The target is 6-carboxy-5,6,7,8-tetrahydropterin synthase from a Deltaproteobacteria bacterium; the sequence shown may be one domain of it. The binder is a nanobody, a single antibody domain that makes contact mainly through three loops, CDR1, CDR2 and CDR3. Every structure and binding effect described here is a computational prediction, not a laboratory measurement.

Target sequence: MPVSNEQGGKKVVKGWGVRVCLEFSAAHHIRGYDGDCSRPHGHNFKLEVEATVPTLNKIGIALDFKDLKKMTKALIDRFDHQDLNTVAPFTDINPTAETLAQYFFEELERQVAANTATANMTLKRISVWENERSAATYGQV

Starting binder sequence: QVQLVESGGGLVQAGGSLRLSCAASGSIANANLLGWYRQAPGKQRELVAAIFSDGGIKYADSVKGRFTLSRDNAKNTVYLQMNSLKPEDTAVYYCNVRIGLSYWGQGTQVTVSS

Predicted complex (target, then binder):
């Protein structure tokens, strides 16, 4: 995995990272692709969400995982047990692991900013796994 | 480490205008979020306006049409133009920049008298 990091003469900034993983099952196909992926097929997608916080609260918690999971689940519920090609915005955009990662990142970024519970959190990256071996990542790489 | 310094707050009569500025000690060009939050006494901090990593801008419903968020990357500065101010806008306004981590200014008081 390529890493955007603080190298050379830059100062290292420390904070806490949190990660949650949720799964959903969906069908998709890739329009205009020359190959098997142009036909409808399904995956058990795994969505990994990574975020950072600069401080802990008074009891030593960076972020209650429940809050991040709840926001993330609300987003994926629209797609779970669906044909992605029939659910906006993927009615117009090919639903690839890459476009899914970008979509979830951009949508979750807005929810994280608006939610008081996550106001001190920065969304770092989202990874979408199509299987145990293949993922696309959007955000800080 | 990014340091943020807010300015432009103060006391203003209802219907008046203020322009808040937030100067960052480093580049804001690639920030995940540039925005303003506010907190009235006894209330939770709430989002007022933000520019997201994709360039989209969102405003709280209570300020839409009255407030304008902007940025000047050359000056590493974020602005909030506040027009048609109401007493309900009275709060401490905090600049927030998210770039790797979330950074906050110390806040600037805005008081709108009726």
């Amino acid at each position: 995995m390529p890493v955007s990091n603080e190298q050379g003469g830059k100062k290292v900034v420390k904070g806490w990272g949190v990660r949650v993983c949720l799964e959903f099952s969906a069908a998709h196909h890739i329009r205009g692709y020359d190959g098997d992926c142009s036909r409808p097929h399904g995956h058990n997608f795994k969505l990994e969400v990574e975020a950072t916080v600069p401080t802990l609260n008074k009891i030593g918690i960076a972020l209650d995982f429940k809050d991040l999971k709840k926001m993330t689940k609300a987003l994926i519920d629209r797609f779970d047990h669906q044909d992605l090609n029939t659910v906006a915005p993927f009615t117009d955009i090919n639903p690839t692991a890459e476009t899914l990662a970008q979509y979830f990142f951009e949508e979750l970024e807005r929810q994280v900013a608006a939610n008081t519970a996550t106001a001190n959190m920065t969304l770092k990256r989202i990874s979408v796994w199509e299987n145990e071996r293949s993922a696309a990542t959007y955000g800080q790489v | 480490q990014v340091q943020l310094v807010e300015s432009g707050g103060g006391l203003v009569q209802a219907g008046g205008s203020l322009r808040l500025s937030c100067a960052a000690s480093g580049s804001i060009a690639n920030a995940n979020l540039l925005g303003w939050y506010r907190q009235a006494p006894g209330k939770q901090r709430e989002l007022v306006a933000a520019i997201f990593s994709d360039g989209g801008i969102k405003y709280a419903d209570s300020v839409k049409g009255r407030f304008t968020l902007s940025r000047d990357n050359a000056k590493n500065t974020v602005y909030l133009q506040m027009n048609s101010l109401k007493p309900e806008d009275t709060a401490v306004y905090y600049c927030n920049v998210r770039i790797g981590l979330s950074y906050w200014g110390q806040g600037t008081q805005v008081t709108v008298s009726s």

Residues are numbered sequentially along each chain shown, not by an antibody scheme. In the starting model, CDR2 faces a helical stretch of the target: binder Phe52 rests against target Glu109, Arg110 and Ala113, Ser53 hydrogen-bonds to target Glu109, and Asp54 forms a salt bridge with target Arg110 while sitting close to the like-charged target Glu106. CDR3 runs along target strands and loops. There, binder Arg98 reaches the backbone of target Ala119 and Met121, and Leu101 sits against target Val13 and Pro54. CDR1 contributes Asn32, beside target Thr122. Framework residues Tyr37, Leu47 and Trp104 add contacts around target Ala113, Ala114, Ala119 and Asn120. Each mutant below is built on the running best, which at the outset is this starting design.

The first mutant carries Asn32→Asp in CDR1. The original asparagine lies against target Thr122, offering a polar but uncharged side chain. The Asn32→Asp change hurts predicted binding, and by a wide margin. The model no longer settles on a trustworthy bound arrangement, so there are no new contacts to read. One plausible reason is that aspartate brings a negative charge to a spot where the original contact is with a neutral residue. The starting design remains the running best.

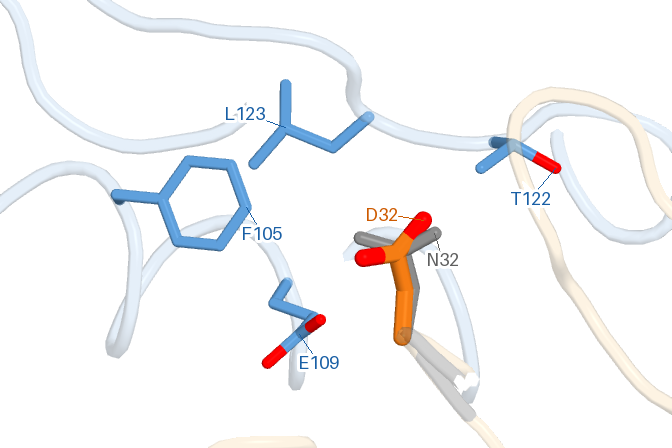
Asn32→Asp laid onto the earlier design's pose, with the old side chain gray, the new one orange, and target Phe105, Glu109, Thr122 and Leu123 blue. In every panel, a dashed line is a polar contact in that particular model; the description keeps to bonds found in a majority of the models.

The next mutant pairs two CDR2 mutations, Phe52→Trp and Ser53→Lys. Phe52 covers target Glu109, Arg110 and Ala113; Ser53 hydrogen-bonds to target Glu109 through both its backbone and its side chain. Introduced into the running best, the pair produces a large predicted loss in binding to the target. Again no reliable placement emerges. Both new side chains are bulkier than the old ones, which may be hard to accommodate here, but the pair cannot say which mutation does the harm. Neither is kept.

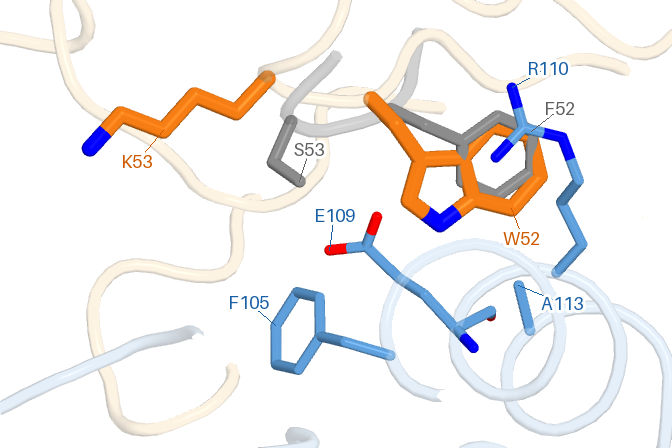
Phe52→Trp and Ser53→Lys laid onto the earlier design's pose, with target Phe105, Glu109, Arg110 and Ala113.

Leu33→Ala in CDR1 and Ser53→His in CDR2 come together in the following mutant. Leu33 only grazes target Ala113, while Ser53 holds its hydrogen bonds to target Glu109. The prediction flags this pair as probably looser than the running best. His53 gives up both bonds and merely brushes target Tyr138; Ala33 is left with a marginal touch on target Glu109. Elsewhere, binder Asn32 loses its contact with target Thr122, and Asp54 its packing against target Glu106. The lost Glu109 bonds likely contribute, though the two mutations are not separated. The starting design stays in place.

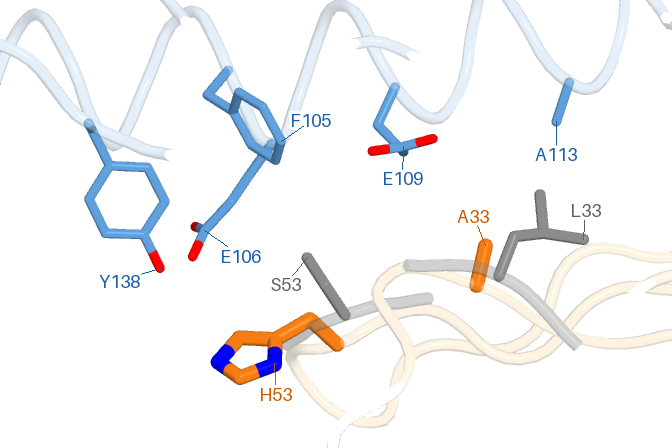
Ser53→His and Leu33→Ala, with target Phe105, Glu106, Glu109, Ala113 and Tyr138.

Another mutant combines Ser53→Gly in CDR2 with Tyr103→Pro in CDR3. Ser53 is the residue bonded to target Glu109; Tyr103 lies at the edge of the interface, just reaching target Val13. The predicted binding outcome for this pair, with the running best as the point of comparison, is a large loss. The model finds no dependable bound position. Glycine has no side chain to hydrogen-bond with, and proline restricts the backbone, so either could be responsible. The running best is unchanged.

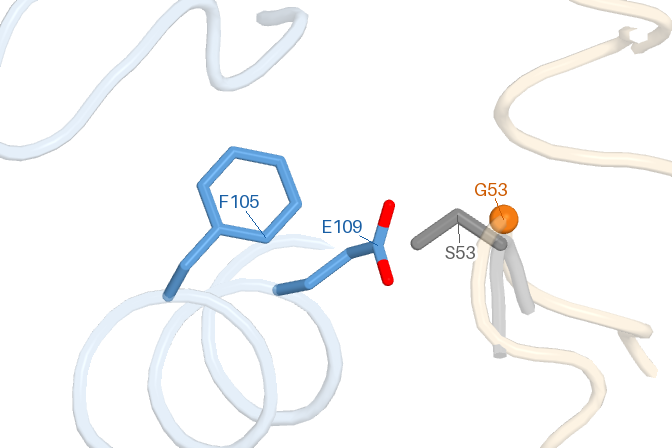
Ser53→Gly laid onto the earlier design's pose, with target Phe105 and Glu109.

Asn32→Val in CDR1 is then tried with Phe52→Asp in CDR2. The first replaces the polar neighbor of target Thr122; the second replaces the aromatic ring lying over target Glu109, Arg110 and Ala113. Substitution set Asn32→Val plus Phe52→Asp, predicted standing against the running best: it underperforms by a wide margin. The bound arrangement is lost from the model. Aspartate removes the aromatic surface and puts a negative charge near target Glu109, a likely problem, but valine's share remains unknown. Both mutations are dropped.

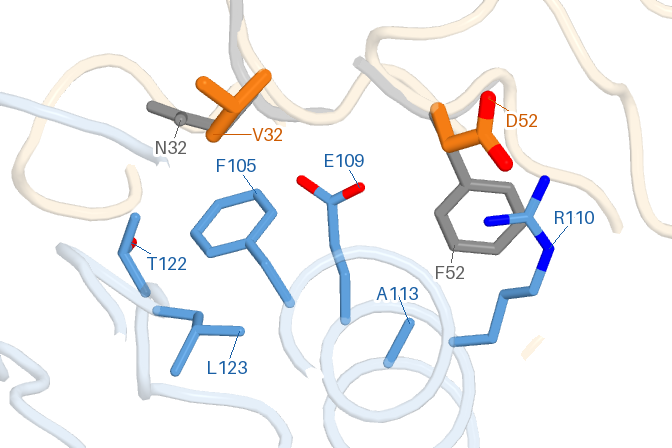
Phe52→Asp and Asn32→Val laid onto the earlier design's pose, with target Phe105, Glu109, Arg110, Ala113, Thr122 and Leu123.

Gly56→Glu changes a CDR2 position that, as glycine, is only marginally in touch with target Arg110. Computed against the running best, Gly56→Glu comes out negative for binding. Yet the new glutamate forms a salt bridge with target Arg110, binder Leu33 now packs against target Ala113, and the backbone of binder Leu101 gains a hydrogen bond to target Thr122. The contacts therefore do not explain the result; an added salt bridge is no guarantee of tighter predicted binding. The starting design is still the one to build on.

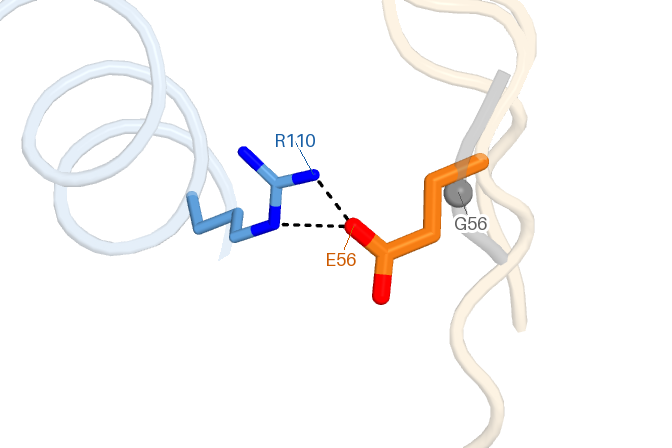
Gly56→Glu, with target Arg110.

In CDR3, Ser102→Tyr replaces a small residue that packs against target Asn120 and whose backbone hydrogen-bonds to target Thr122. The Ser102→Tyr change hurts predicted binding severely. No convincing bound pose survives. Tyrosine is far larger than serine, so crowding at this close contact is a reasonable inference. The mutation is not carried forward.

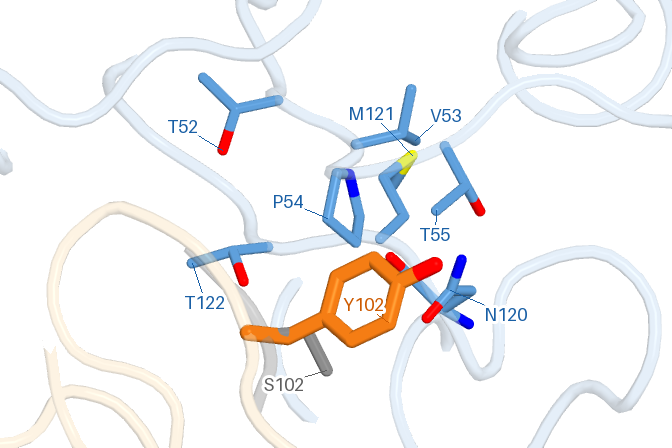
Ser102→Tyr laid onto the earlier design's pose, with target Thr52, Val53, Pro54, Thr55, Asn120, Met121 and Thr122.

Arg98→Lys exchanges one positively charged CDR3 side chain for another. The arginine hydrogen-bonds to the backbone of target Ala119 and Met121 and packs against target Thr122. Introduced into the running best, Arg98→Lys produces a predicted gain in binding to the target. Lys98 keeps every one of those contacts, and binder Tyr37 additionally packs against target Ala119. That extra contact may help, but the contacts alone offer only a partial explanation. This mutant becomes the running best, and Lys98 is present in what follows.

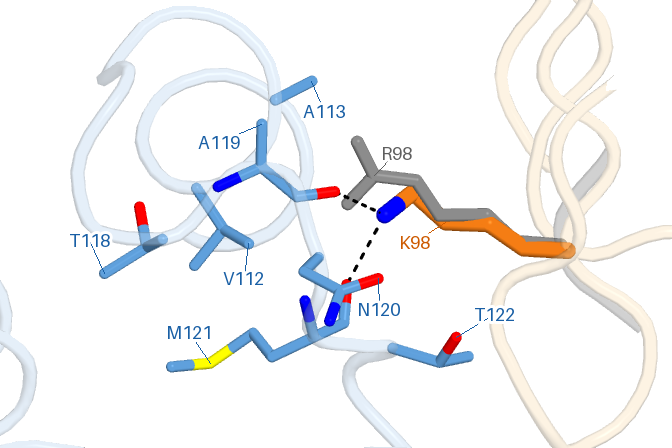
Arg98→Lys, with target Val112, Ala113, Thr118, Ala119, Asn120, Met121 and Thr122.

Asp54→Gly removes a CDR2 side chain with mixed surroundings: a salt bridge with target Arg110, but also a like charge near target Glu106, against which it packs. The prediction flags Asp54→Gly as probably looser than the running best. Gly54 makes no lasting contact with the target. The backbone bond from binder Ser53 to target Glu109 also disappears, as does the packing of binder Leu101 on target Val53. Losing the charge pairing with target Arg110 probably outweighs any relief from the repulsion. Asp54 stays.

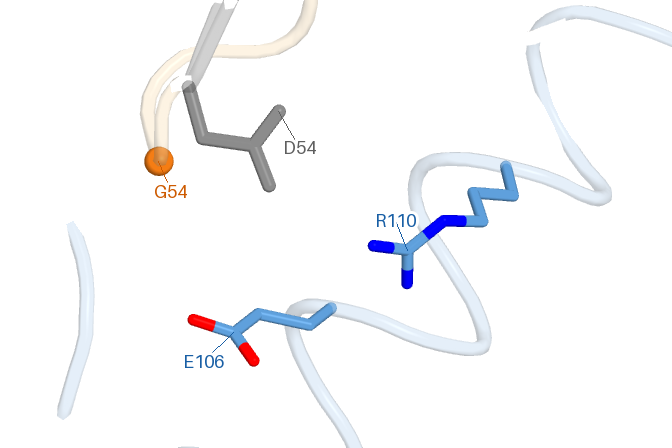
Asp54→Gly, with target Glu106 and Arg110.

Leu33→Asn and Tyr103→Leu alter two positions at the margins of the interface: Leu33 grazes target Ala113, and Tyr103 grazes target Val13. The predicted binding outcome for the pair, with the running best as the point of comparison, is a large loss. The model cannot place the mutant with confidence. Such slight original contacts do not account for so large a drop, and nothing here separates the two mutations. The Lys98 design continues unchanged.

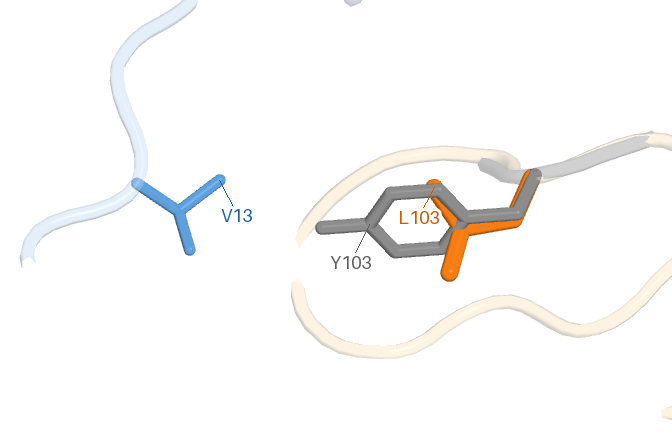
Tyr103→Leu laid onto the earlier design's pose, with target Val13.

Phe52→Thr tests the central CDR2 aromatic on its own. The phenylalanine packs against target Glu109, Arg110 and Ala113. Substitution Phe52→Thr, predicted standing against the running best: it underperforms badly. No dependable interface remains in the model. Threonine is smaller and has no aromatic ring, so it likely leaves much of that surface uncovered. Phe52 is retained.

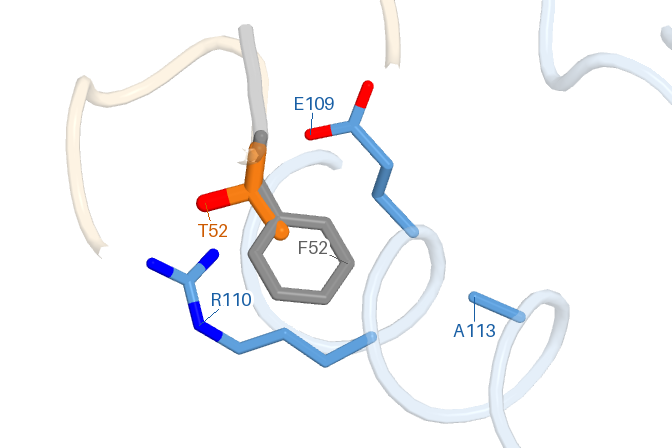
Phe52→Thr laid onto the earlier design's pose, with target Glu109, Arg110 and Ala113.

Ser53→Gly now appears without a partner, in the Lys98 background. Ser53 holds target Glu109 by backbone and side-chain hydrogen bonds. Computed against the running best, Ser53→Gly is negative for binding. The bound pose persists, but Gly53 has only a faint contact with target Glu109 and neither hydrogen bond. The missing hydroxyl is a likely part of the cost. The drop is smaller than when the same mutation accompanied Tyr103→Pro, though that pair was judged in the earlier background. Serine remains at 53.

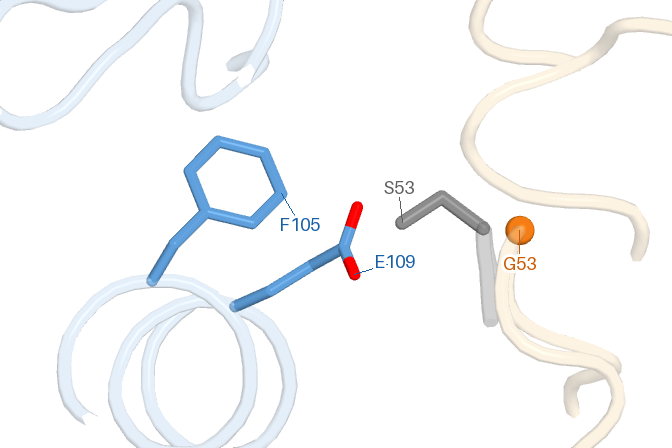
Ser53→Gly, with target Phe105 and Glu109.

Leu101→Ala trims a CDR3 side chain that, in the running best, packs against target Val13, Gly15, Thr52, Val53 and Pro54. The Leu101→Ala change hurts predicted binding. Ala101 loses all five contacts and retains only a slight one with target Thr122. The smaller side chain presumably buries less nonpolar surface. Leu101 is kept.

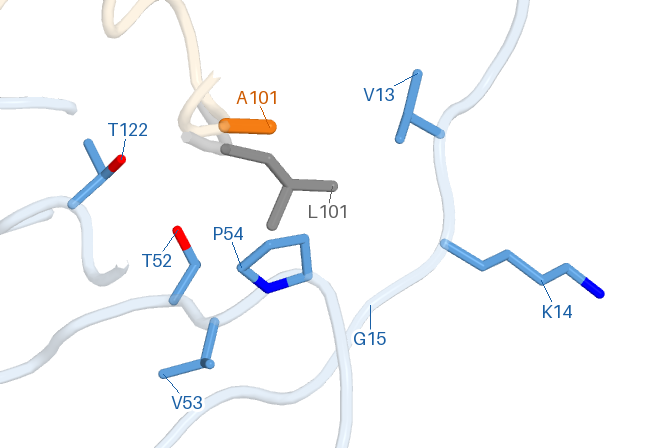
Leu101→Ala, with target Val13, Lys14, Gly15, Thr52, Val53, Pro54 and Thr122.

Asp54→Tyr revisits the residue that pairs with target Arg110 and crowds target Glu106. Introduced into the running best, it produces a predicted loss in binding to the target. Tyr54 still packs against target Glu106 and Arg110, and even hydrogen-bonds to the arginine. What it lacks is the negative charge, and so the salt bridge, which is the likeliest reason. Aspartate holds its place.

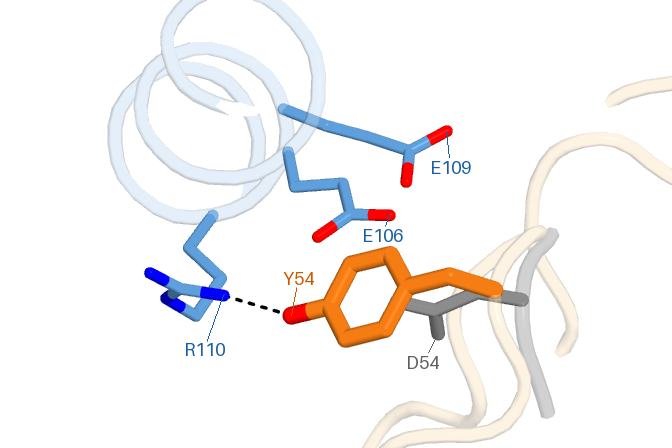
Asp54→Tyr, with target Glu106, Glu109 and Arg110.

Gly100→Glu and Ser102→Ala are introduced together in CDR3. The backbone of Gly100 hydrogen-bonds to target Thr52; Ser102 packs against target Asn120 and uses its backbone to bond target Thr122. The prediction flags the pair as probably tighter than the running best. Both backbone bonds survive, as does the packing on target Asn120, and Glu100 now also packs against target Val13. Nearby, binder Asn32 trades its packing on target Thr122 for a side-chain hydrogen bond to the backbone of target Leu123, Lys98 packs on target Met121, and the backbone of Ile99 bonds target Gln140. These additions plausibly explain the gain, but credit cannot be divided between the two mutations. Both are carried forward.

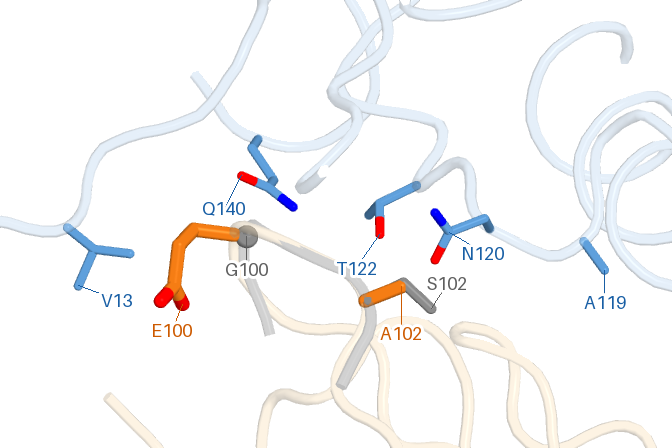
Ser102→Ala and Gly100→Glu, with target Val13, Ala119, Asn120, Thr122 and Gln140.

This mutant is the overall best. It differs from the start by Arg98→Lys, Gly100→Glu and Ser102→Ala, and its predicted advantage over the starting design is large.

Final binder sequence: QVQLVESGGGLVQAGGSLRLSCAASGSIANANLLGWYRQAPGKQRELVAAIFSDGGIKYADSVKGRFTLSRDNAKNTVYLQMNSLKPEDTAVYYCNVKIELAYWGQGTQVTVSS

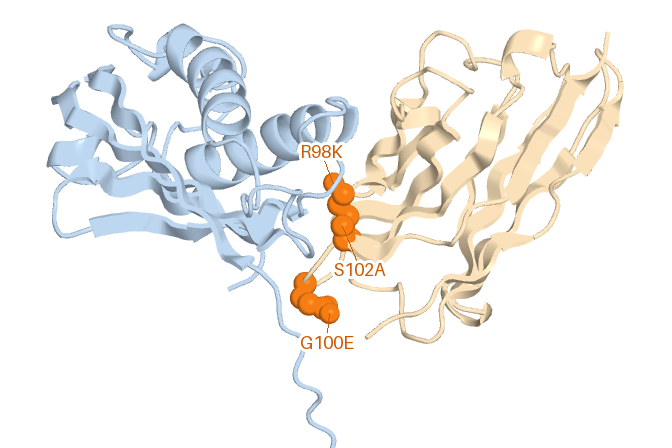
The whole final complex, target pale blue and binder pale orange, with the side chains that differ from the start as orange spheres.

What the predictions favor for this target is a CDR2 that fits its helical face closely. Position 52 wants phenylalanine: threonine alone fails badly, and tryptophan and aspartate fail in pairs. Position 53 favors serine, hydrogen-bonded to target Glu109; glycine alone is worse, while lysine and histidine were tried only alongside other mutations. Position 54 favors aspartate, whose negative charge answers target Arg110 despite nearby Glu106. A second acid at position 56 does not help.

In CDR3, position 98 favors a positive side chain that reaches the target backbone, with lysine preferred to arginine. Position 101 needs a sizable nonpolar side chain such as leucine. Position 102 should stay small: tyrosine is strongly disfavored, and alanine is accepted alongside Glu100. Glutamate at 100 is promising, but only as part of that pair. In CDR1, asparagine at 32 is the safest choice, since aspartate fares far worse and valine was tested only with a damaging partner. Positions 33 and 103 call for caution, because every mutation there came in a losing pair. The broad lesson is to preserve the close CDR2 contacts and seek gains in CDR3, without assuming that each added contact improves predicted binding.